# Fitting a nanobody to a DUF2147 protein

A lone tryptophan stands out among the residues of this binding site, which lies mostly on the strands of a DUF2147 domain-containing protein from Beijerinckiaceae. All structures and binding outcomes here are computed predictions, with no assay behind them.

Target sequence: MNHLTAAAAAIIAALSSPSVASPAGEWRIADGTANVAIRSCGANFCGYVSWAKDSDMIGKPVLISMKPNGDVWAGSIVNARDGQKYIGRMSLRGEQVLKVEGCVLGGMICGGQQWSRLK

Starting nanobody: EVQVVESGGGLVQPGGSLRLSCAASGFTLSDDLWALGWYRQAPGNQHERVAIIWRDGSTKYPDSVKGRFTISRDNAKNTGYLQMNSLKSEDTAVYYCATVYIDILRGISFYWGQGTQVTVSS

Structure prediction before any mutation:
Amino acid sequence: MNHLTAAAAAIIAALSSPSVASPAGEWRIADGTANVAIRSCGANFCGYVSWAKDSDMIGKPVLISMKPNGDVWAGSIVNARDGQKYIGRMSLRGEQVLKVEGCVLGGMICGGQQWSRLK
Amino acid sequence: EVQVVESGGGLVQPGGSLRLSCAASGFTLSDDLWALGWYRQAPGNQHERVAIIWRDGSTKYPDSVKGRFTISRDNAKNTGYLQMNSLKSEDTAVYYCATVYIDILRGISFYWGQGTQVTVSS
């Protein structure tokens, strides 16, 4: 009785998974006076001061409920010193730069900084 | 003390070009904490941002002007520019430059000038 064992060719599919850049990580703000740790908070992202020249700022929330909306995240930017909230947006330029915008007048007039990834 | 002054507006035919200037004083455009933007307001409308430039020279435009408008700056002259090409009647507005300062430690401040009129008409 001859049993022919079919050699199963292992198909190694080189699946090119899309590289999904995330705002999570540690970021240095534009003037270098603070770093912000961004982490998931539920379905959104939140950011906290992870280091600052003014040590009283460490631990303060600065990004709240940054919800995915297309190629940006939108939520609130918070002044760490007094807790004032502004409409905020952030987006990635590559993996190393986070463009962060704060807005007044109901989101109509916005300005921004660029933060650099540390981790 | 922070000031921006717009110039270069005028009357132009559809398809034409204009270059607006934004002379800054009381701050330095190359400051990492400052962004430069161009805004416009047509009668009866709210302000619309038409361009922003960051420290690294990167830019952002809404779809309504993308490909036609180019923001730039000359740090040596402390002056920003808006090059407007292929102008359309819907581009008619008062144009403002503004500097907007955002800092998670200090909040948001903004300053803008009196504006310069751009009229696109036959």

Numbering is sequential along each chain and follows no antibody scheme. Edits are always to the binder, mostly in its CDR loops, and each variant is built on and compared with the incumbent, the best design so far.

## CDR3 and the neighboring loops

What happens with Arg55Ser and Ile102Phe, where the arginine grazes target Gln114 and the isoleucine rests on target Ile77, Gly102, Gly112 and Gln113?

The variant scores above the start and becomes the incumbent. The serine makes no lasting contact, while the phenylalanine adds target Val100 and Gly111. Glycines leave backbone exposed, which plausibly suits a flat ring, though either edit could be responsible.

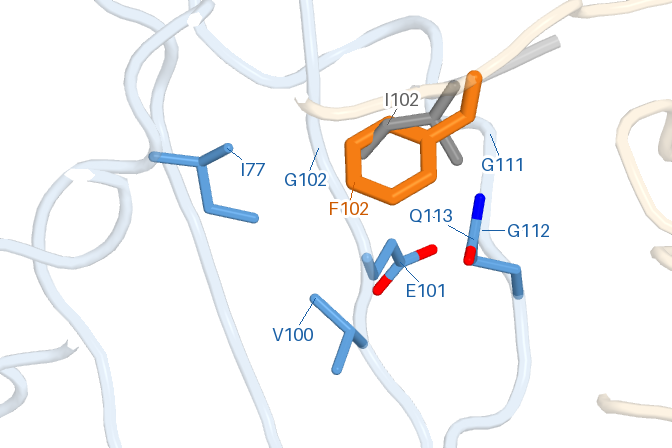
Ile102Phe is shown with the old side chain gray, the new one orange, and target residues including Ile77, Val100 and Gly111 blue. Dashes in these pictures mark polar contacts in a single prediction; the text counts only contacts that most of the models share.

How do Leu105Gly and Phe110Arg fare, when the leucine touches target Met57 and the phenylalanine covers target Val104, Leu105 and Ile109?

Predicted binding is about level, so the incumbent stays. Both side-chain interactions disappear, but the glycine keeps a backbone hydrogen bond to target Arg81. Binder Ile104 takes over target Met57, which may help compensate.

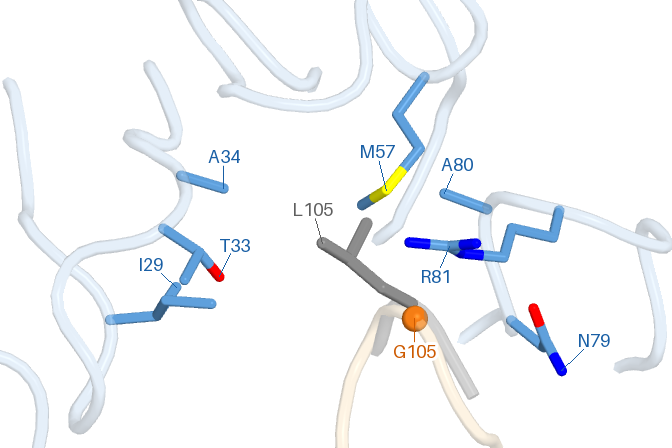
Leu105Gly appears with target Met57 and Arg81.

Binder Asp56 forms a salt bridge with target Arg93, and binder Phe110 still covers its hydrophobic patch. What follows from Asp56Asn and Phe110Tyr?

This variant underperforms in silico and is dropped. Tyrosine keeps the same partners, but asparagine only brushes target Arg93, making the lost charge the likelier cause.

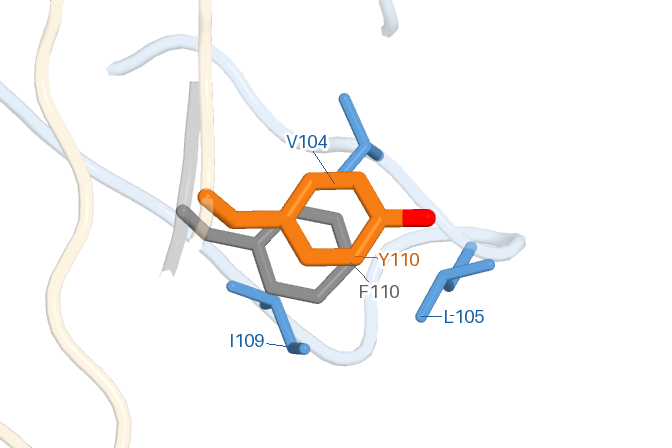
Phe110Tyr lies beside target Val104, Leu105 and Ile109.

What does Asp103His do at a CDR3 position close to target Asp31?

The predicted effect is positive, and the edit is kept. Histidine hydrogen-bonds to target Asp31 and Thr33, probably turning repulsion between like charges into a favorable polar contact.

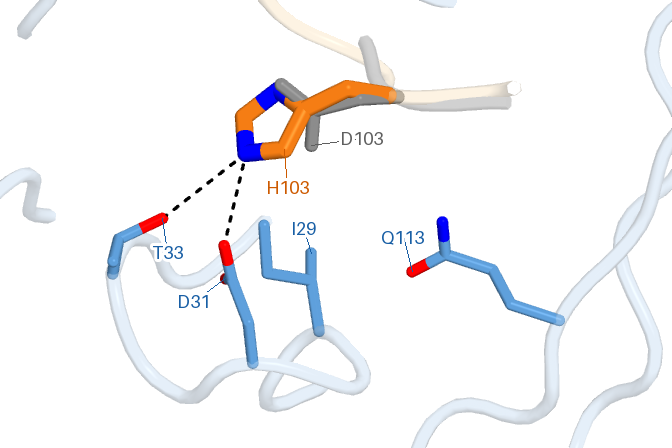
Asp103His faces target Asp31 and Thr33.

With that histidine in place and binder Ile108 against target Tyr86, Gly102 and Val104, what comes of His103Asn and Ile108Phe?

The result is a poorer predicted binder and is discarded. Asparagine bonds to target Asp31 but not Thr33. The new ring adds target Cys103 and Cys110, yet binder Phe102 loses target Val100 and Gly112, so crowding may contribute.

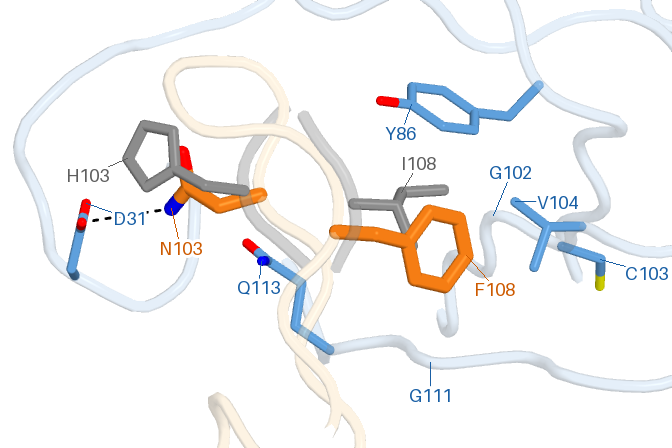
Ile108Phe and His103Asn appear with target Tyr86, Val104 and Asp31.

What about Ala35Asp in CDR1 and Trp54Phe in CDR2, where the alanine skims target Gly111 and Gly112 and the tryptophan leans on target Glu101 and Gly112?

The pair scores far above the incumbent and replaces it. Aspartate hydrogen-bonds to the backbone of target Gly112, and the smaller ring adds target Lys99 and Gly111. Binder Arg49, in the framework, gains bonds to the backbone of target Gly107 and Met108. Together the edits seem to seat this face more snugly.

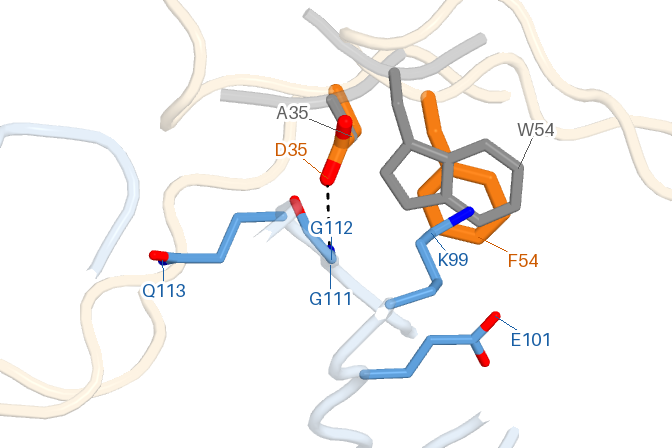
Trp54Phe and Ala35Asp sit near target Lys99, Glu101 and Gly112.

Binder Ser55 grazes target Gly112, while binder Ile108 and Phe110 share the patch around target Val104. How do Ser55Asp, Ile108Ala and Phe110Trp compare?

They are expected to hurt greatly and are not kept. Aspartate remains peripheral, alanine reaches only target Tyr86, and tryptophan loses target Ile109. Thinner hydrophobic coverage is a plausible cause.

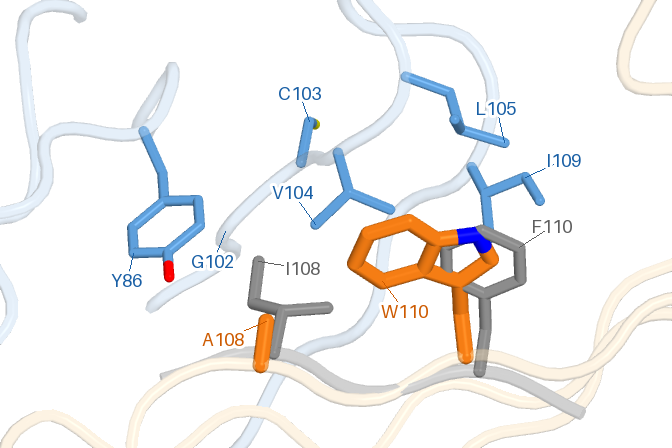
Ile108Ala and Phe110Trp are drawn with target Tyr86, Val104 and Ile109.

## The charged edges

In CDR2, Asp56 pairs with target Arg93 and Lys99, and binder Ser58 hydrogen-bonds to that lysine. What results from Asp56Gln and Ser58Glu?

The prediction is essentially unchanged, and the incumbent remains. Glutamine bonds to the backbone of target Gln114, while glutamate inherits the salt bridges. Apparently either position can supply the negative charge.

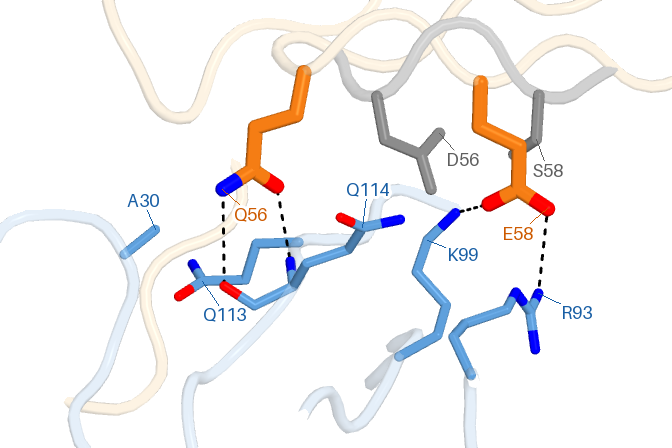
Asp56Gln and Ser58Glu appear with target Arg93, Lys99 and Gln114.

What do Leu33Trp, His103Leu and Leu105Gln bring, when the first two positions meet target Asp31 and the third touches target Ala34 and Met57?

The variant scores far below the incumbent and is dropped. Tryptophan adds target Ala30, glutamine loses target Ala34, and leucine lies against target Asp31 without histidine's hydrogen bonds. Covering a charge with nonpolar groups is probably costly, though no edit is isolated.

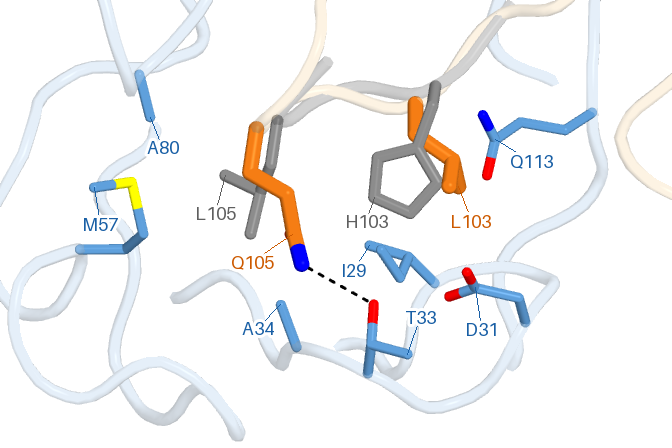
Leu105Gln and His103Leu are shown with target Asp31, Ala34 and Met57.

## The glycine-rich strand and its surroundings

Binder Leu33 touches target Asp31, binder Phe102 spans the glycines, and binder Ile104 meets target Ile29, Val62, Ile77 and Trp115. What is the effect of Leu33Ser, Phe102Tyr and Ile104Val?

The predicted effect is negative, so none is retained. Serine merely skims target Gly112, tyrosine loses the glycine contacts, and valine falls short of target Ile77. The hydroxyl and the shorter side chains may each loosen the fit.

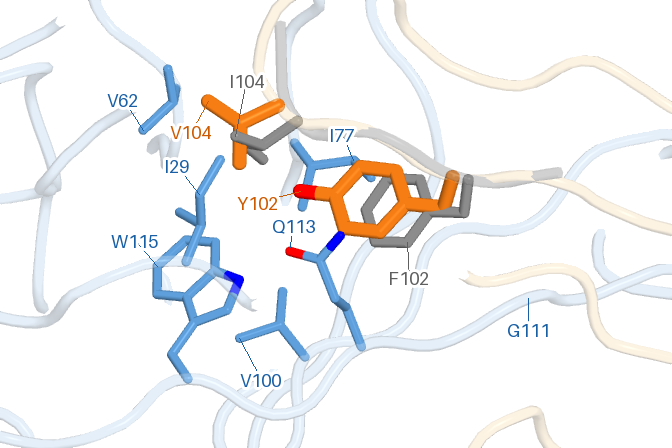
Phe102Tyr and Ile104Val sit among target Val62, Ile77 and Trp115.

How does Val100Ala fare alone, given that this CDR3 valine rests on target Ile109, Cys110 and Gly111?

It underperforms badly in silico and is set aside. Alanine retains only target Cys110, and the pose shifts. Binder Asp35 loses its bond to target Gly112 and approaches the like-charged target Glu101. In this background, valine seems to brace the pose.

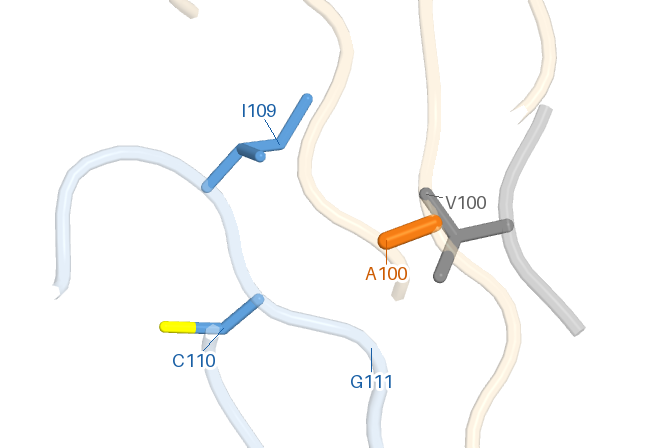
Val100Ala lies by target Ile109, Cys110 and Gly111.

What happens with Ile52Tyr and Lys60Val in CDR2, where the isoleucine brushes target Cys110 and the lysine pairs with target Glu101 near target Arg89?

This is a far poorer predicted binder, and the incumbent stands. Tyrosine bonds to the backbone of target Cys110, but valine makes no lasting contact. Losing the salt bridge and binder Arg49's bonds to the target backbone may outweigh that gain.

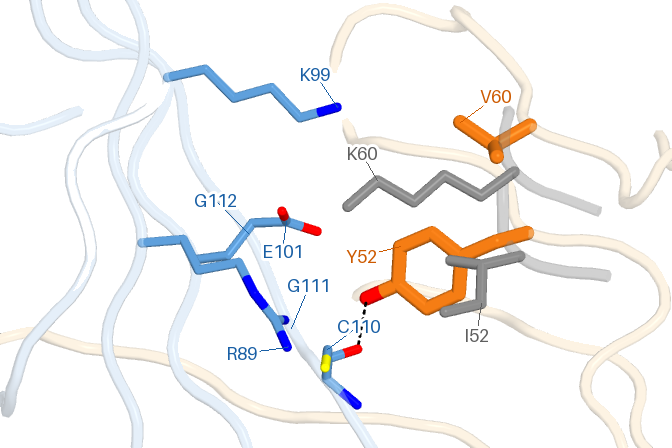
Ile52Tyr and Lys60Val appear with target Arg89, Glu101 and Cys110.

Binder Ser55 lies at the fringe of target Gly112, and binder Ser58 bonds to target Lys99. What do Ser55Val and Ser58Val do?

They score far below the incumbent and are discarded. Binder Val55 has no stable partner, binder Val58 only grazes target Arg93, and binder Arg49 again loses its hold on the target backbone. This charged edge probably prefers polar neighbors.

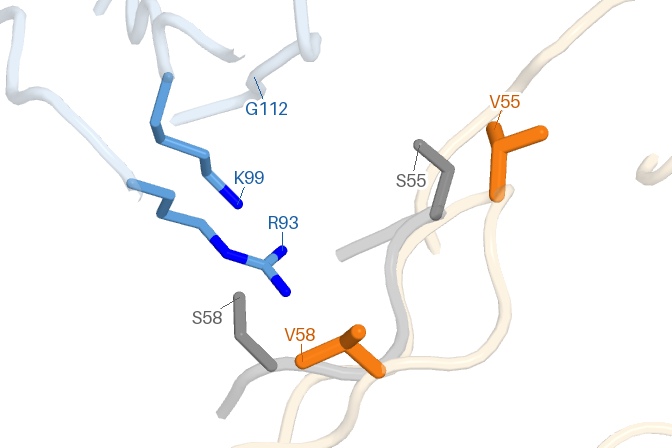
Ser58Val and Ser55Val are drawn with target Arg93, Lys99 and Gly112.

## Around the target's cysteines

Binder Leu36 has no regular target partner, whereas binder Ile108 touches target Tyr86, Gly102, Cys103 and Val104. What follows from Leu36Ile and Ile108Val?

The variant scores about even and is not adopted. Position 36 stays out of contact, and valine keeps those partners except target Cys103, suggesting that a modest trim is tolerated.

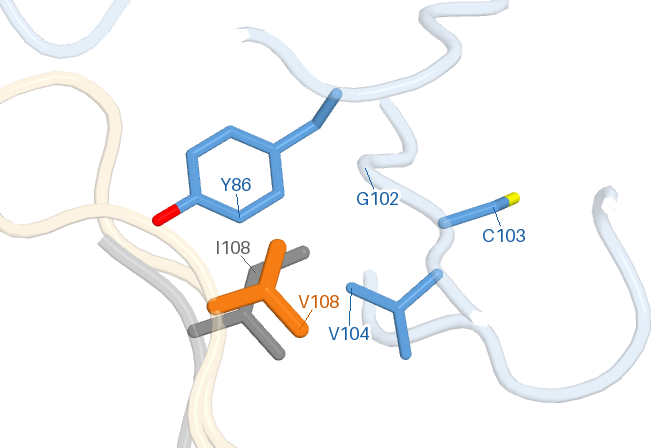
Ile108Val faces target Tyr86, Gly102, Cys103 and Val104.

What if Trp34Ala joins Val100Ala and Ile108Val? The CDR1 tryptophan has no lasting target contact, the valine lies along target Ile109 to Gly111, and the isoleucine sits by target Tyr86.

The combination outperforms the incumbent in silico and takes its place. Binder Ala34 skims target Cys110 and Gly111, binder Ala100 touches target Ile109 and Cys110, and binder Val108 keeps isoleucine's partners. The pose shifts: binder Asp35 releases target Gly112, and binder Asp32 pairs with it backbone to backbone. Because Val100Ala alone is predicted to hurt, removing the tryptophan may permit a seating that suits alanine, though Trp34Ala is never tested alone.

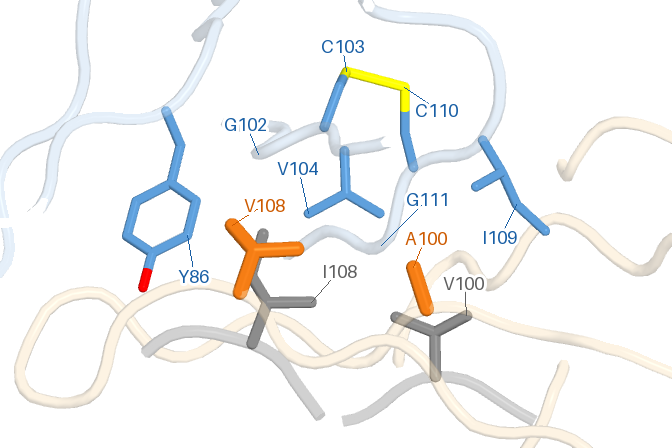
Ile108Val and Val100Ala appear with target Tyr86, Ile109 and Cys110.

At the base of CDR3, Thr99 makes glancing contact with target Ile109. What does Thr99Val do?

The predicted effect is strongly negative, and threonine stays. Valine is equally peripheral, and nearby CDR3 residues trade some packing for backbone hydrogen bonds. The contacts do not explain so large a drop.

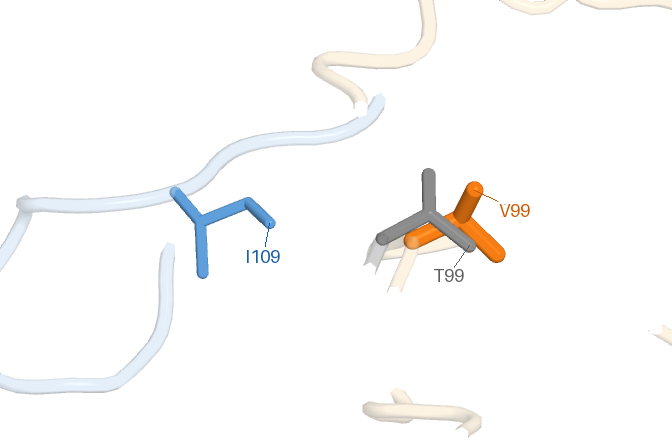
Thr99Val is shown beside target Ile109.

And how does Thr99Tyr fare at the same spot near target Ile109?

It scores far below the incumbent and is dropped. Tyrosine also just grazes that residue. Some backbone bonds form, but binder Asp32 loses its own, and binder Phe102 leaves target Gly111 and Gly112. Both replacements suggest that threonine's small polar side chain supports the loop's shape.

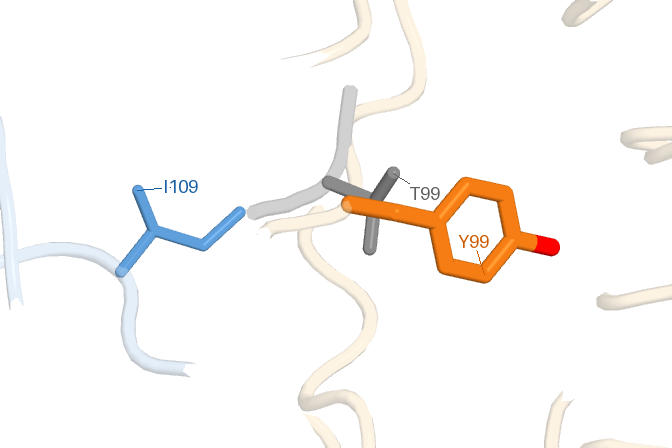
Thr99Tyr is shown beside target Ile109.

## The whole interface

The best design carries Trp34Ala, Ala35Asp, Trp54Phe, Arg55Ser, Val100Ala, Ile102Phe, Asp103His and Ile108Val. It is a far better predicted binder than the start, with a confidently modelled interface.

Final sequence: EVQVVESGGGLVQPGGSLRLSCAASGFTLSDDLADLGWYRQAPGNQHERVAIIFSDGSTKYPDSVKGRFTISRDNAKNTGYLQMNSLKSEDTAVYYCATAYFHILRGVSFYWGQGTQVTVSS

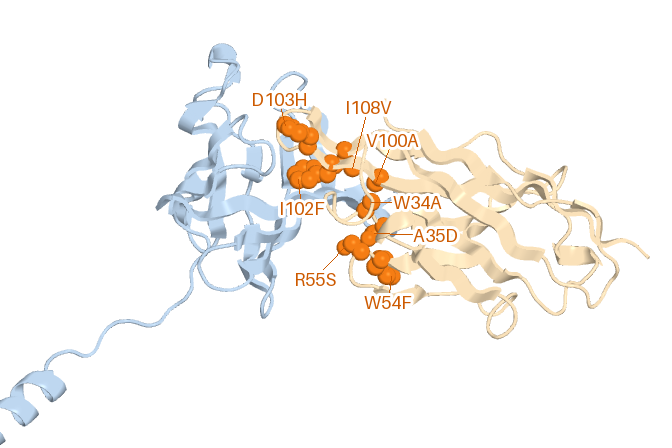
The final complex has the target pale blue, the binder pale orange, and side chains that differ from the start as orange spheres.

The predictions favor a largely hydrophobic CDR3. Binder Phe102 lays a ring over the target's glycines, binder Ile104 reaches the cluster around target Trp115, and a branched valine or isoleucine at 108 meets target Tyr86. Binder Phe110 covers target Val104, Leu105 and Ile109, although one variant replaces it without a net predicted cost.

Among polar contacts, they favor histidine at 103 facing target Asp31, and the best pose has binder Asp32 and Asp35 bonding to the backbone of target Gly112 and Cys110. In the earlier pose, they also favor an acid at 56 or 58 facing target Arg93 and Lys99.

They disfavor an acid at 103, valine or tyrosine at 99, and alanine at 100 without its companion edits. Less certainly, because those edits come in groups, they argue against alanine or phenylalanine at 108 and nonpolar side chains at 58, 60 and 103.